# Side-chain substitutions in a nanobody against a DUF3850 protein

A phenylalanine on one strand of the target sat ringed by aromatic side chains from the binder. That target was a DUF3850 domain-containing protein from Eubacteriales, and the binder was a 120-residue nanobody. Every structure and outcome here was predicted by computation, and none was measured.

Target sequence: MTTHHIKLKEQFCDAVLSGEKPFEIRRNDRCYQKGDHIRFVPIKNFSVEGFSSTIPFDHPIKDKEYRITYIFSGWIIPRDYVVLGIKEVQNNE

Starting nanobody: DVQLVESGGGLVQAGGSLRLSCAASGFTISKSFMYWGRQAPGKGREWVSDIDDEGGGPYYASSVKGRFTISRDNAKNTLYLQMNNLKPEDTALYYCVKFDLTPSSITAVWGQGTQVTVSS

Folding the sequences together gives this model.
């Protein structure tokens, strides 16, 4: 079991936290497996003096842990991407 | 009195390697989210890599992933960028930068940059 720390854009943080968005579409560059955990790093976009990037911000989701419950790939999903089903880890998980 | 000073640039042939350094003063890099950027001649600024203060990262632009490695030495308060398998399109002024998020703005401290030129 591996815990992945991955960036989550500000616009998705509330929906993932509430359970309304119980999935993630990610490049499969971290060897994701069913049963692995995720801790999100909430980020927002910024642009200063022509430099554009992301910066971490304070959001409740940073204190939550998620479990990968399902992994889907192939079909119409781009070759290097996977769809991860996720569920918040609750009570002793 | 917060300063960032880059070094380690130079002329290198394609396929070669360089190690860039960014010496920081006036703050502690181990408690900061640090960035490398670059600017090619006649182009806009491009994010290259960053490293955070909480055990996340490092993170890389797709154009450099697998070839570049960001790291830091907390004892020397210095950020590094190891650049391997350099290509002519990597030619740019490379700079480090620190951003701070305040409730009302984002403030920045920029280094002067160090030139990297990759010949074919």
């Amino acid at each position: 079991m591996t815990t992945h720390h991955i960036k989550l854009k500000e616009q998705f943080c509330d929906a993932v936290l509430s359970g309304e968005k119980p999935f993630e579409i990610r490049r499969n560059d971290r060897c994701y497996q069913k049963g692995d955990h995720i801790r999100f790093v909430p980020i927002k976009n910024f642009s200063v003096e022509g430099f554009s990037s992301t910066i971490p911000f304070d959001h409740p989701i940073k204190d939550k842990e998620y479990r990968i419950t399902y992994i889907f790939s192939g079909w119409i999903i781009p070759r290097d991407y996977v769809v991860l089903g996720i569920k918040e880890v609750q009570n002793n998980e | 009195d917060v300063q960032l000073v880059e070094s380690g640039g130079g002329l290198v042939q394609a396929g070669g390697s360089l190690r860039l350094s960014c010496a920081a003063s006036g703050f502690t890099i181990s408690k900061s989210f640090m960035y490398w950027g670059r600017q090619a001649p006649g182009k806009g600024r491009e994010w290259v890599s960053d490293i955070d203060d909480e055990g996340g990262g490092p993170y890389y632009a797709s154009s450099v992933k697998g070839r570049f490695t960001i790291s830091r030495d907390n004892a020397k308060n210095t950020l590094y960028l190891q650049m391997n398998n350099l290509k002519p399109e990597d030619t740019a002024l490379y700079y480090c930068v620190k951003f701070d998020l305040t409730p009302s703005s984002i403030t920045a401290v920029w280094g002067q940059g160090t030139q990297v030129t990759v010949s074919s």

Numbering ran sequentially along each chain, without an antibody scheme, which made that phenylalanine F51. Around it gathered the binder's Y35, W47, Y95, F99 and W110, along with R45 and V97. Elsewhere, binder D50 and K65 formed salt bridges with target K7 and D29, respectively. Each candidate was made from, and compared with, the best design so far, the current lead.

1. When F33H/D50N/L101E was introduced into the starting design, predicted binding was greatly weakened. Binder F33 had rested on target P56, D50 had paired with target K7, and L101 had grazed target K44, I55, P56 and F57. The candidate could not be placed reliably. Neutralizing a salt bridge or putting a charge beside a largely nonpolar patch might each have been costly, and the starting design remained the lead.

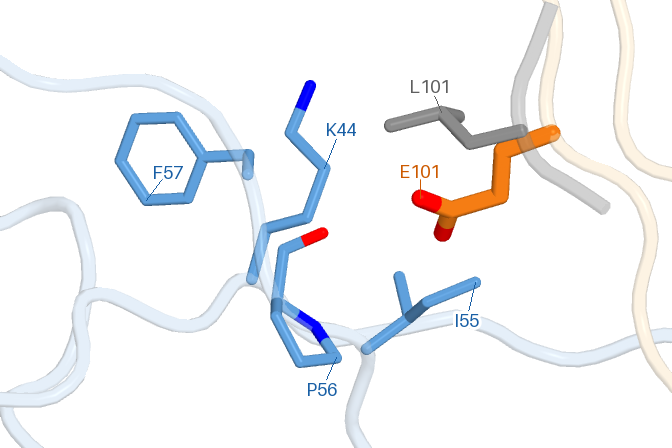
L101E is overlaid on the earlier pose near target K44, I55, P56 and F57, with the old side chain gray, the new one orange and the target's residues blue. In every panel, a dashed line is a polar contact in that particular model; the discussion ignores those that don't recur across predictions.

2. Under F33Q/F99V, the modelled interface became stronger. In CDR1, Q33 kept the contact with target P56 and added I55. In CDR3, F99 had touched target F46, V48 and F51, whereas V99 lay against F46 and I55. Target V48 now met binder A108 and W110 and lost I106. The smaller valine may have let its neighbors settle closer, although neither substitution was tested alone. Both were carried forward.

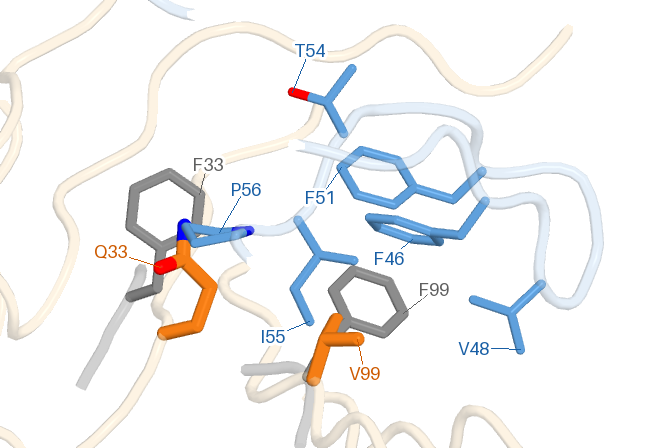
F99V and F33Q appear with target F46, V48, F51, I55 and P56.

3. For the Y35S/V99L candidate, expected binding was far weaker than the current lead's. Binder Y35, in CDR1, had lain against target F46, F51 and S53 while hydrogen bonding to the backbone of T54, and V99 had met target F46 and I55. No dependable pose emerged. Serine was probably too short to do the tyrosine's work, and leucine may have crowded the valine's space. The pair was dropped.

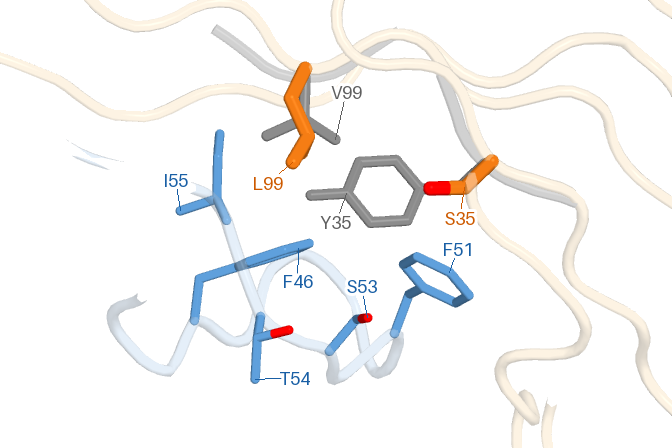
Y35S and V99L are superimposed on the earlier pose beside target F46, F51, S53, T54 and I55.

4. With Q33F/Y35F/L101F, the binder's predicted hold loosened sharply. In the current lead, Q33 touched target I55 and P56, and L101 touched target I55 and F57. The candidate's placement was too uncertain to assign contacts. Phenylalanine at binder position 35 lacked the hydroxyl suited to bonding with the target's T54 backbone, but the added bulk at 33 and 101 could also have been responsible. None was kept.

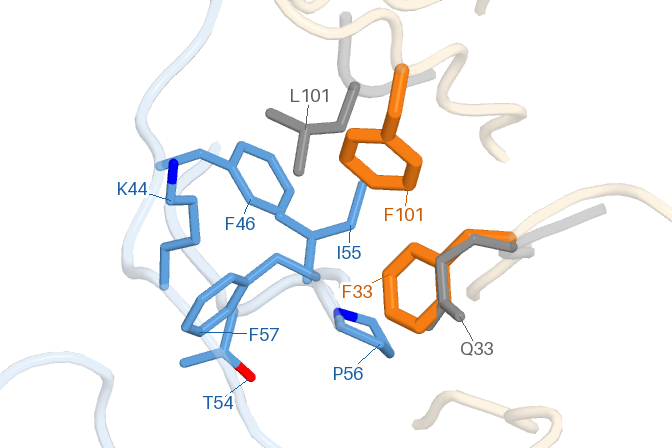
L101F and Q33F are set on the earlier pose near target K44, I55, P56 and F57.

5. On this prediction, Q33I/D50Y made binding much weaker, so the current lead stood. Isoleucine put a branched side chain where Q33 had met target I55 and P56, and tyrosine removed the CDR2 charge that had paired with target K7. Losing that salt bridge was a plausible cause, though there was no trustworthy complex in which to check it.

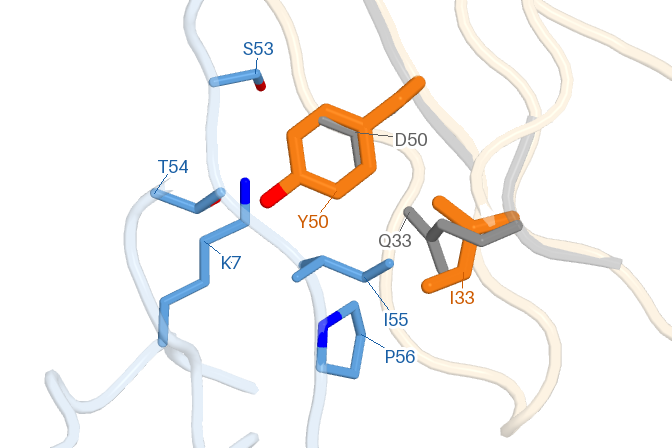
D50Y and Q33I are laid over the earlier pose with target K7, I55 and P56.

6. The binder carrying D52W/A108R fell far short of the current lead in predicted binding. D52 in CDR2 had only brushed target V41 and P56, while A108 in CDR3 had sat against target V48. Both replacements were much larger and perhaps found no room on these nonpolar surfaces. The candidate's position remained unresolved, and it was set aside.

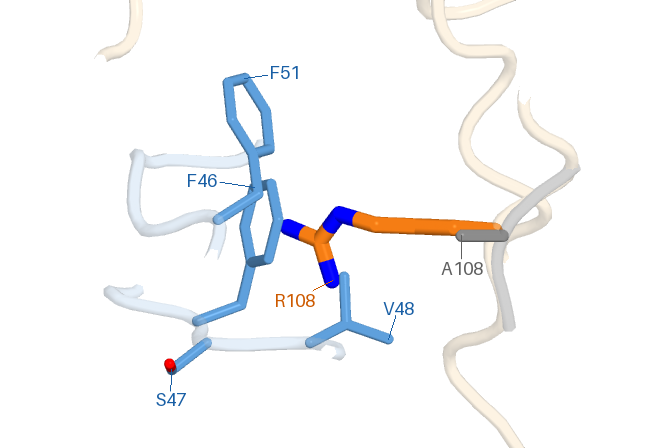
A108R is overlaid on the earlier pose beside target F46, S47, V48 and F51.

7. When G55R/G56V/P103G was introduced, predicted binding improved. The two CDR2 glycines had offered little contact. Now R55 lay against target H5 and hydrogen bonded to it, while V56 met target K7 and V41 and made a backbone hydrogen bond to R30. Binder Y59 also bonded to target R30. Position 103 in CDR3 had no lasting contact before or after, so the broader CDR2 footprint was the likelier explanation, although it was not isolated. All three substitutions entered the current lead.

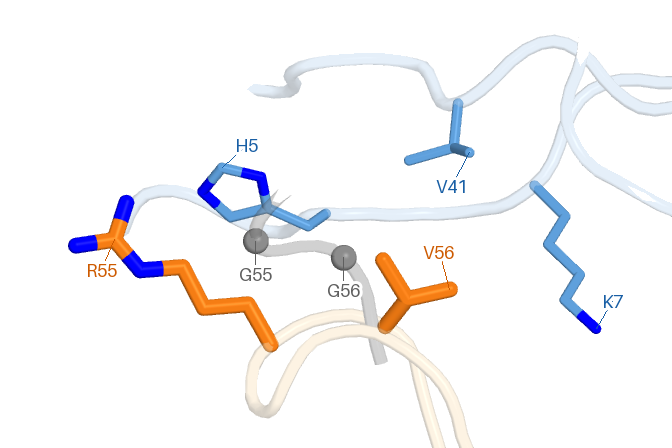
G56V and G55R are drawn with target H5, K7 and V41.

8. Under V97F, the modelled interface became far weaker. In the current lead, V97 at the base of CDR3 only skimmed target F51, and with phenylalanine there was no convincing pose. Other binder side chains already surrounded F51, so the light contact probably did not mean there was space for another ring. Valine stayed.

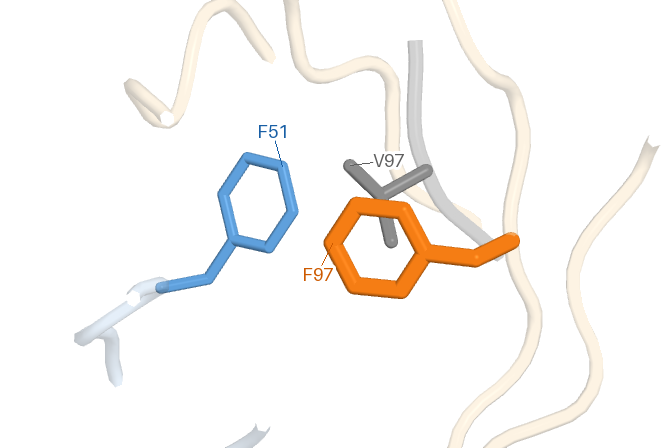
V97F appears beside target F51.

9. For the I106V candidate, expected binding was on par with the current lead's. In CDR3, I106 had reached target F46 and V48, whereas the shorter valine reached only F46. Its contact with V48 therefore seemed to count for little. The lead kept isoleucine.

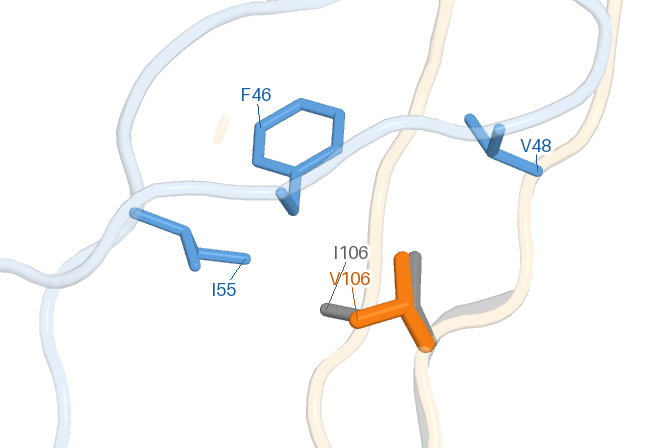
I106V is shown with target F46, V48 and I55.

10. With Y35D/Y59T/I106L, the predicted hold loosened. Binder D35 still touched target F51 and hydrogen bonded to S53, but lacked the tyrosine's contacts with F46 and the T54 backbone. Binder T59 bonded to target K7 where Y59 had bonded to R30, and L106 kept target F46 without V48. Nearby, binder Q33 picked up the T54 backbone but left target P56, and L101 left target F57. New hydrogen bonds apparently did not repay the lost nonpolar packing, and the candidate went no further.

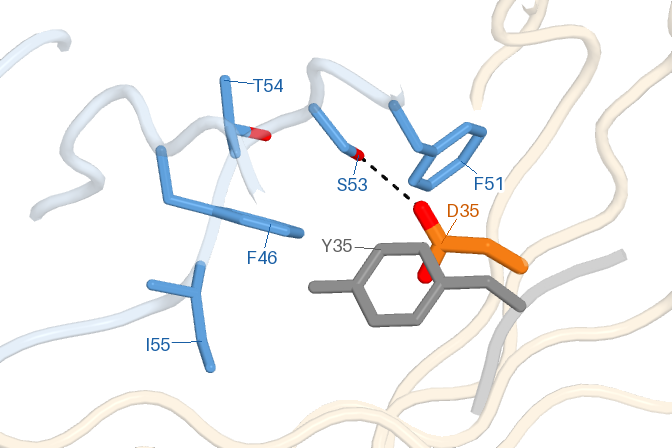
Y35D is drawn among target F46, F51, S53, T54 and I55.

11. On this prediction, Y59Q made binding stronger. The CDR2 tyrosine had leaned on target K7 and hydrogen bonded to R30, while glutamine kept only the K7 contact. The contacts did not explain the gain, although a slimmer, flexible polar side chain may have sat more easily beside the lysine. This candidate became the current lead.

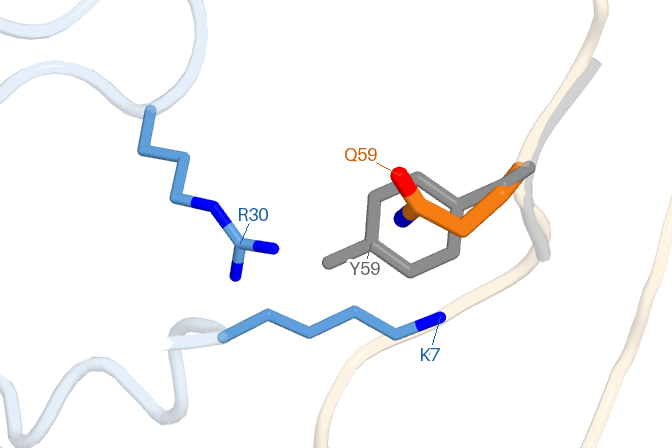
Y59Q appears with target K7 and R30.

12. Carrying R55T/Q59Y, the binder underperformed the current lead in modelled binding. T55 lost the arginine's contact with target H5, while Y59 touched target K7 as glutamine had. Binder V56, though unchanged, let go of target K7, R30 and V41, suggesting that the loop had shifted. A salt bridge from binder K65 to target D29 and a contact from L101 to target K44 evidently did not compensate. Neither substitution was retained.

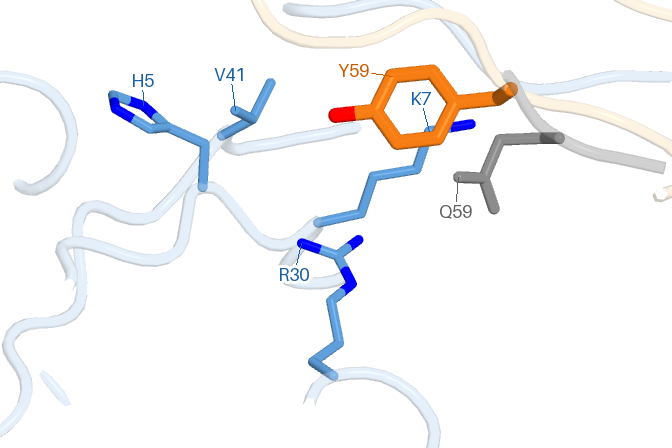
Q59Y is shown near target H5, K7, R30 and V41.

13. When D52N/V56G/Q59Y was introduced, predicted binding was weakened. Binder position 52 made no persistent contact in either form, and 59 stayed on target K7. G56 merely grazed target V41, where valine had engaged K7, V41 and R30. Binder R55 moved from target H5 to P56 and the F57 backbone, and K65 paired with target D29. Losing the valine probably hurt, but the candidate also undid the favorable Y59Q. The current lead stood.

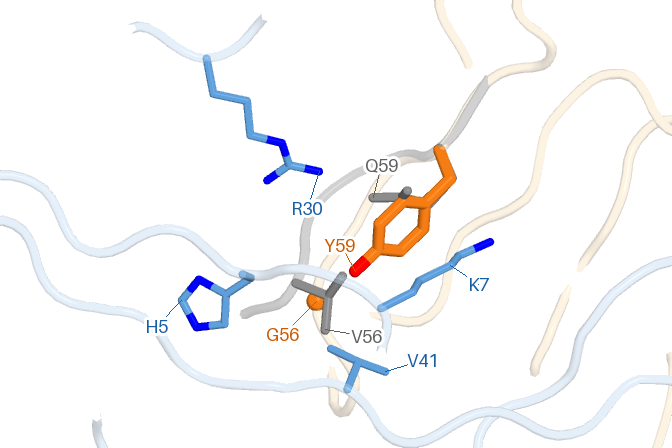
V56G and Q59Y appear near target H5, K7, R30 and V41, with the old binder laid onto the new pose.

14. Under Q33R/V99G, the computed interface became much weaker, and the pair was discarded. Binder Q33 had rested on target P56, and V99 on target F46 and I55. No reliable arrangement was found for the candidate. Glycine may have left a hollow in the nonpolar packing, and arginine may have been too long or too charged for its surroundings.

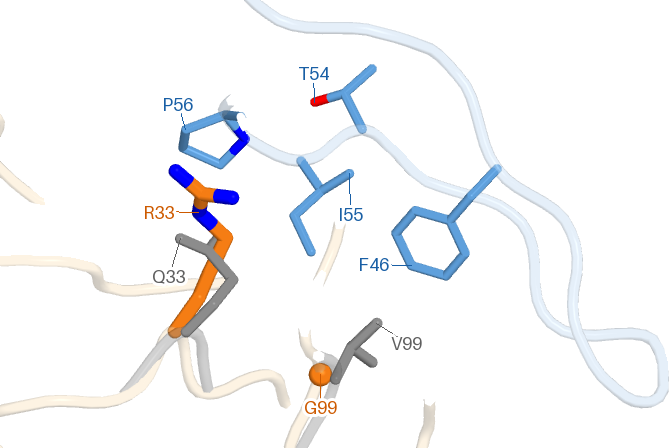
Q33R and V99G are placed on the earlier pose with target F46, T54, I55 and P56.

15. For the R55L/V56G/Q59Y candidate, expected binding was weaker than the current lead's. Binder L55 exchanged target H5 for K7, V41 and P56, partly covering the surface that position 56 had vacated. Y59 stayed against target K7, but the salt bridge from binder D50 to that lysine disappeared. Leucine's packing seemingly could not offset the combined changes, and none was carried forward.

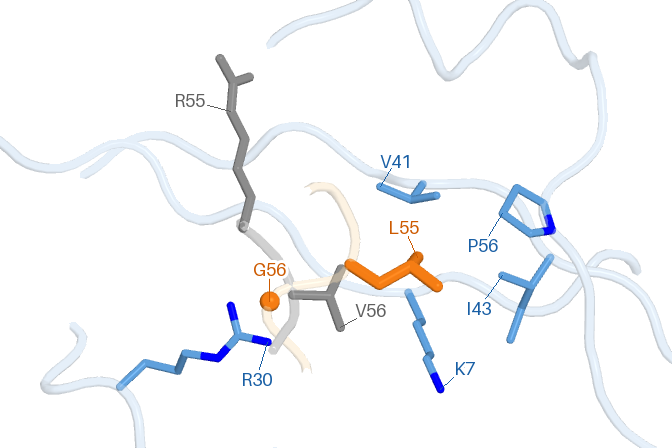
R55L and V56G are shown by target K7, R30, V41 and P56, with the old binder superimposed on the new pose.

16. With L101I, the predicted hold was essentially unchanged. This CDR3 side chain kept target I55 and traded F57 for K44. One modest contact appeared to replace another of similar worth, and leucine remained in the current lead.

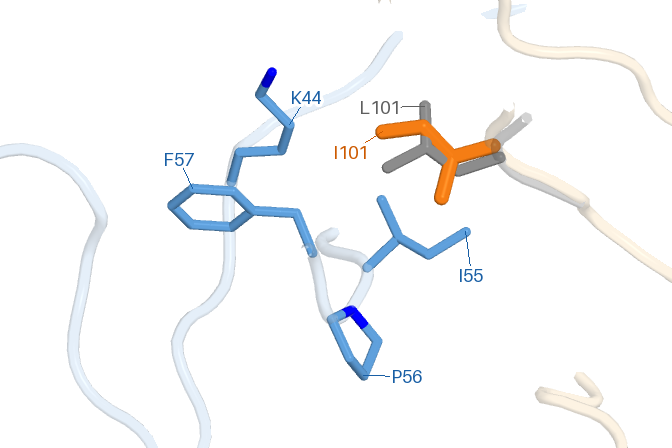
L101I is drawn with target K44, I55, P56 and F57.

17. On this prediction, Y35R made binding far weaker. The candidate had no credible pose, and here the loss could be assigned to a single substitution. A flexible, charged arginine presumably could not reproduce the flat ring against target F46, F51 and S53 together with the hydrogen bond to the T54 backbone. Tyrosine stayed.

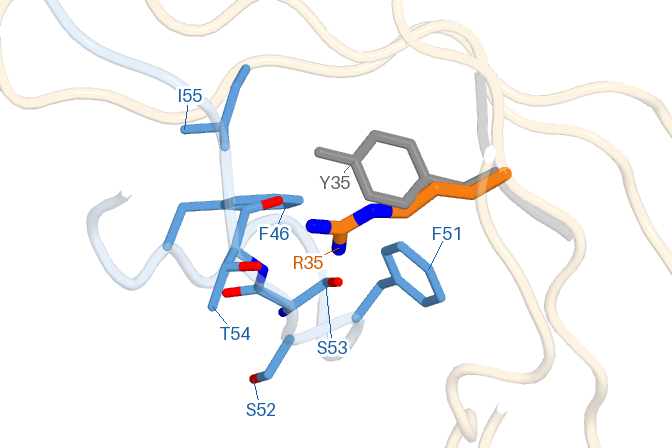
Y35R is overlaid on the earlier pose among target F46, F51, S53 and T54.

18. The binder carrying L101Q roughly matched the current lead in predicted binding. Leucine's packing against target I55 and F57 gave way to hydrogen bonds with target K44 and the P56 backbone, while binder Q59 lost target K7. This position seemed able to use either polar or nonpolar contacts. The lead was unchanged.

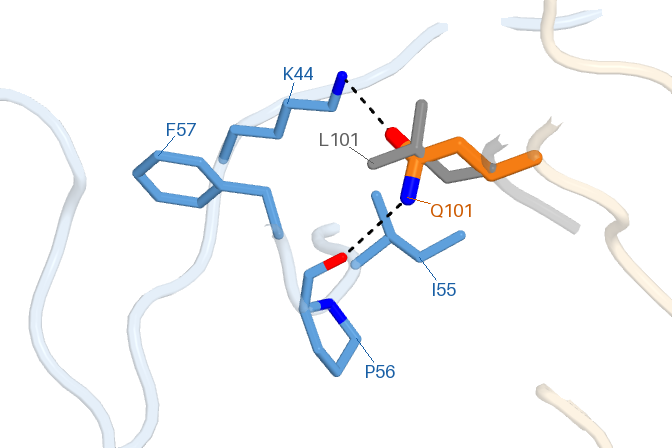
L101Q appears beside target K44, I55, P56 and F57.

19. When Y35T was introduced, predicted binding was greatly weakened. Of the tyrosine's partners, threonine kept only target F51. Binder Q33 took up the target's T54 backbone but left P56, while W47 lost target S53 and Q59 lost target K7. The short side chain apparently unsettled the interface well beyond its own position, and it was not kept.

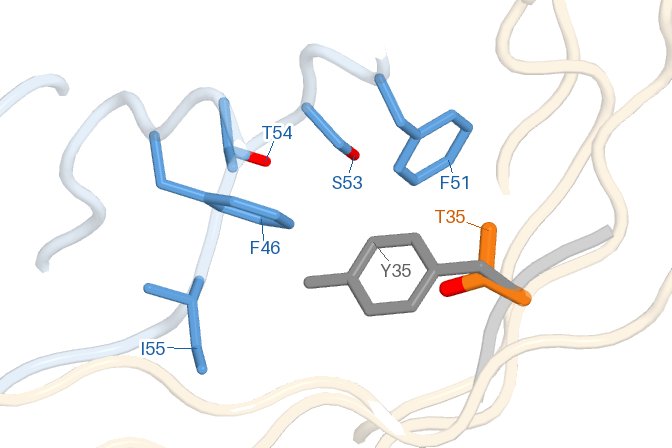
Y35T is shown with target F46, F51, S53, T54 and I55.

The best design overall was candidate 11, which differed from the start by F33Q/G55R/G56V/Y59Q/F99V/P103G. It ranked far above the starting nanobody in predicted binding, and its interface was modelled with moderate confidence.

Final sequence: DVQLVESGGGLVQAGGSLRLSCAASGFTISKSQMYWGRQAPGKGREWVSDIDDERVGPQYASSVKGRFTISRDNAKNTLYLQMNNLKPEDTALYYCVKVDLTGSSITAVWGQGTQVTVSS

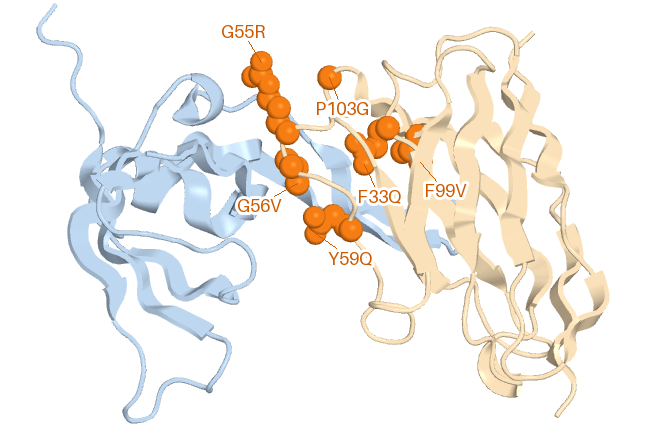
The whole final complex is shown with the target pale blue, the binder pale orange and the side chains that differ from the start as orange spheres.

So what did this target want from a binder? The predictions favored an aromatic surround for target F51, supplied by binder Y35, W47, Y95 and W110, of which only Y35 was varied. Tyrosine there combined broad packing with a hydrogen bond to the target backbone, and every candidate that replaced it ranked lower. Beside it, the favored design used aliphatic side chains against target F46, V48 and I55: valine at 99, alanine at 108, and isoleucine at 106, where valine did about as well. Glutamine at 33 covered target P56, and position 101 accepted leucine, isoleucine or glutamine.

Around target H5, K7, R30 and V41, the predictions favored a CDR2 with an acidic D50, a long R55, a compact nonpolar V56 and glutamine over tyrosine at 59, although only the last was tested alone. They argued against a short or charged residue at binder position 35 and against phenylalanine at 97. Less directly, because the substitutions came in groups, they also argued against removing the charge at 50, placing glycine at 56 or 99, and adding bulk at 52 and 108.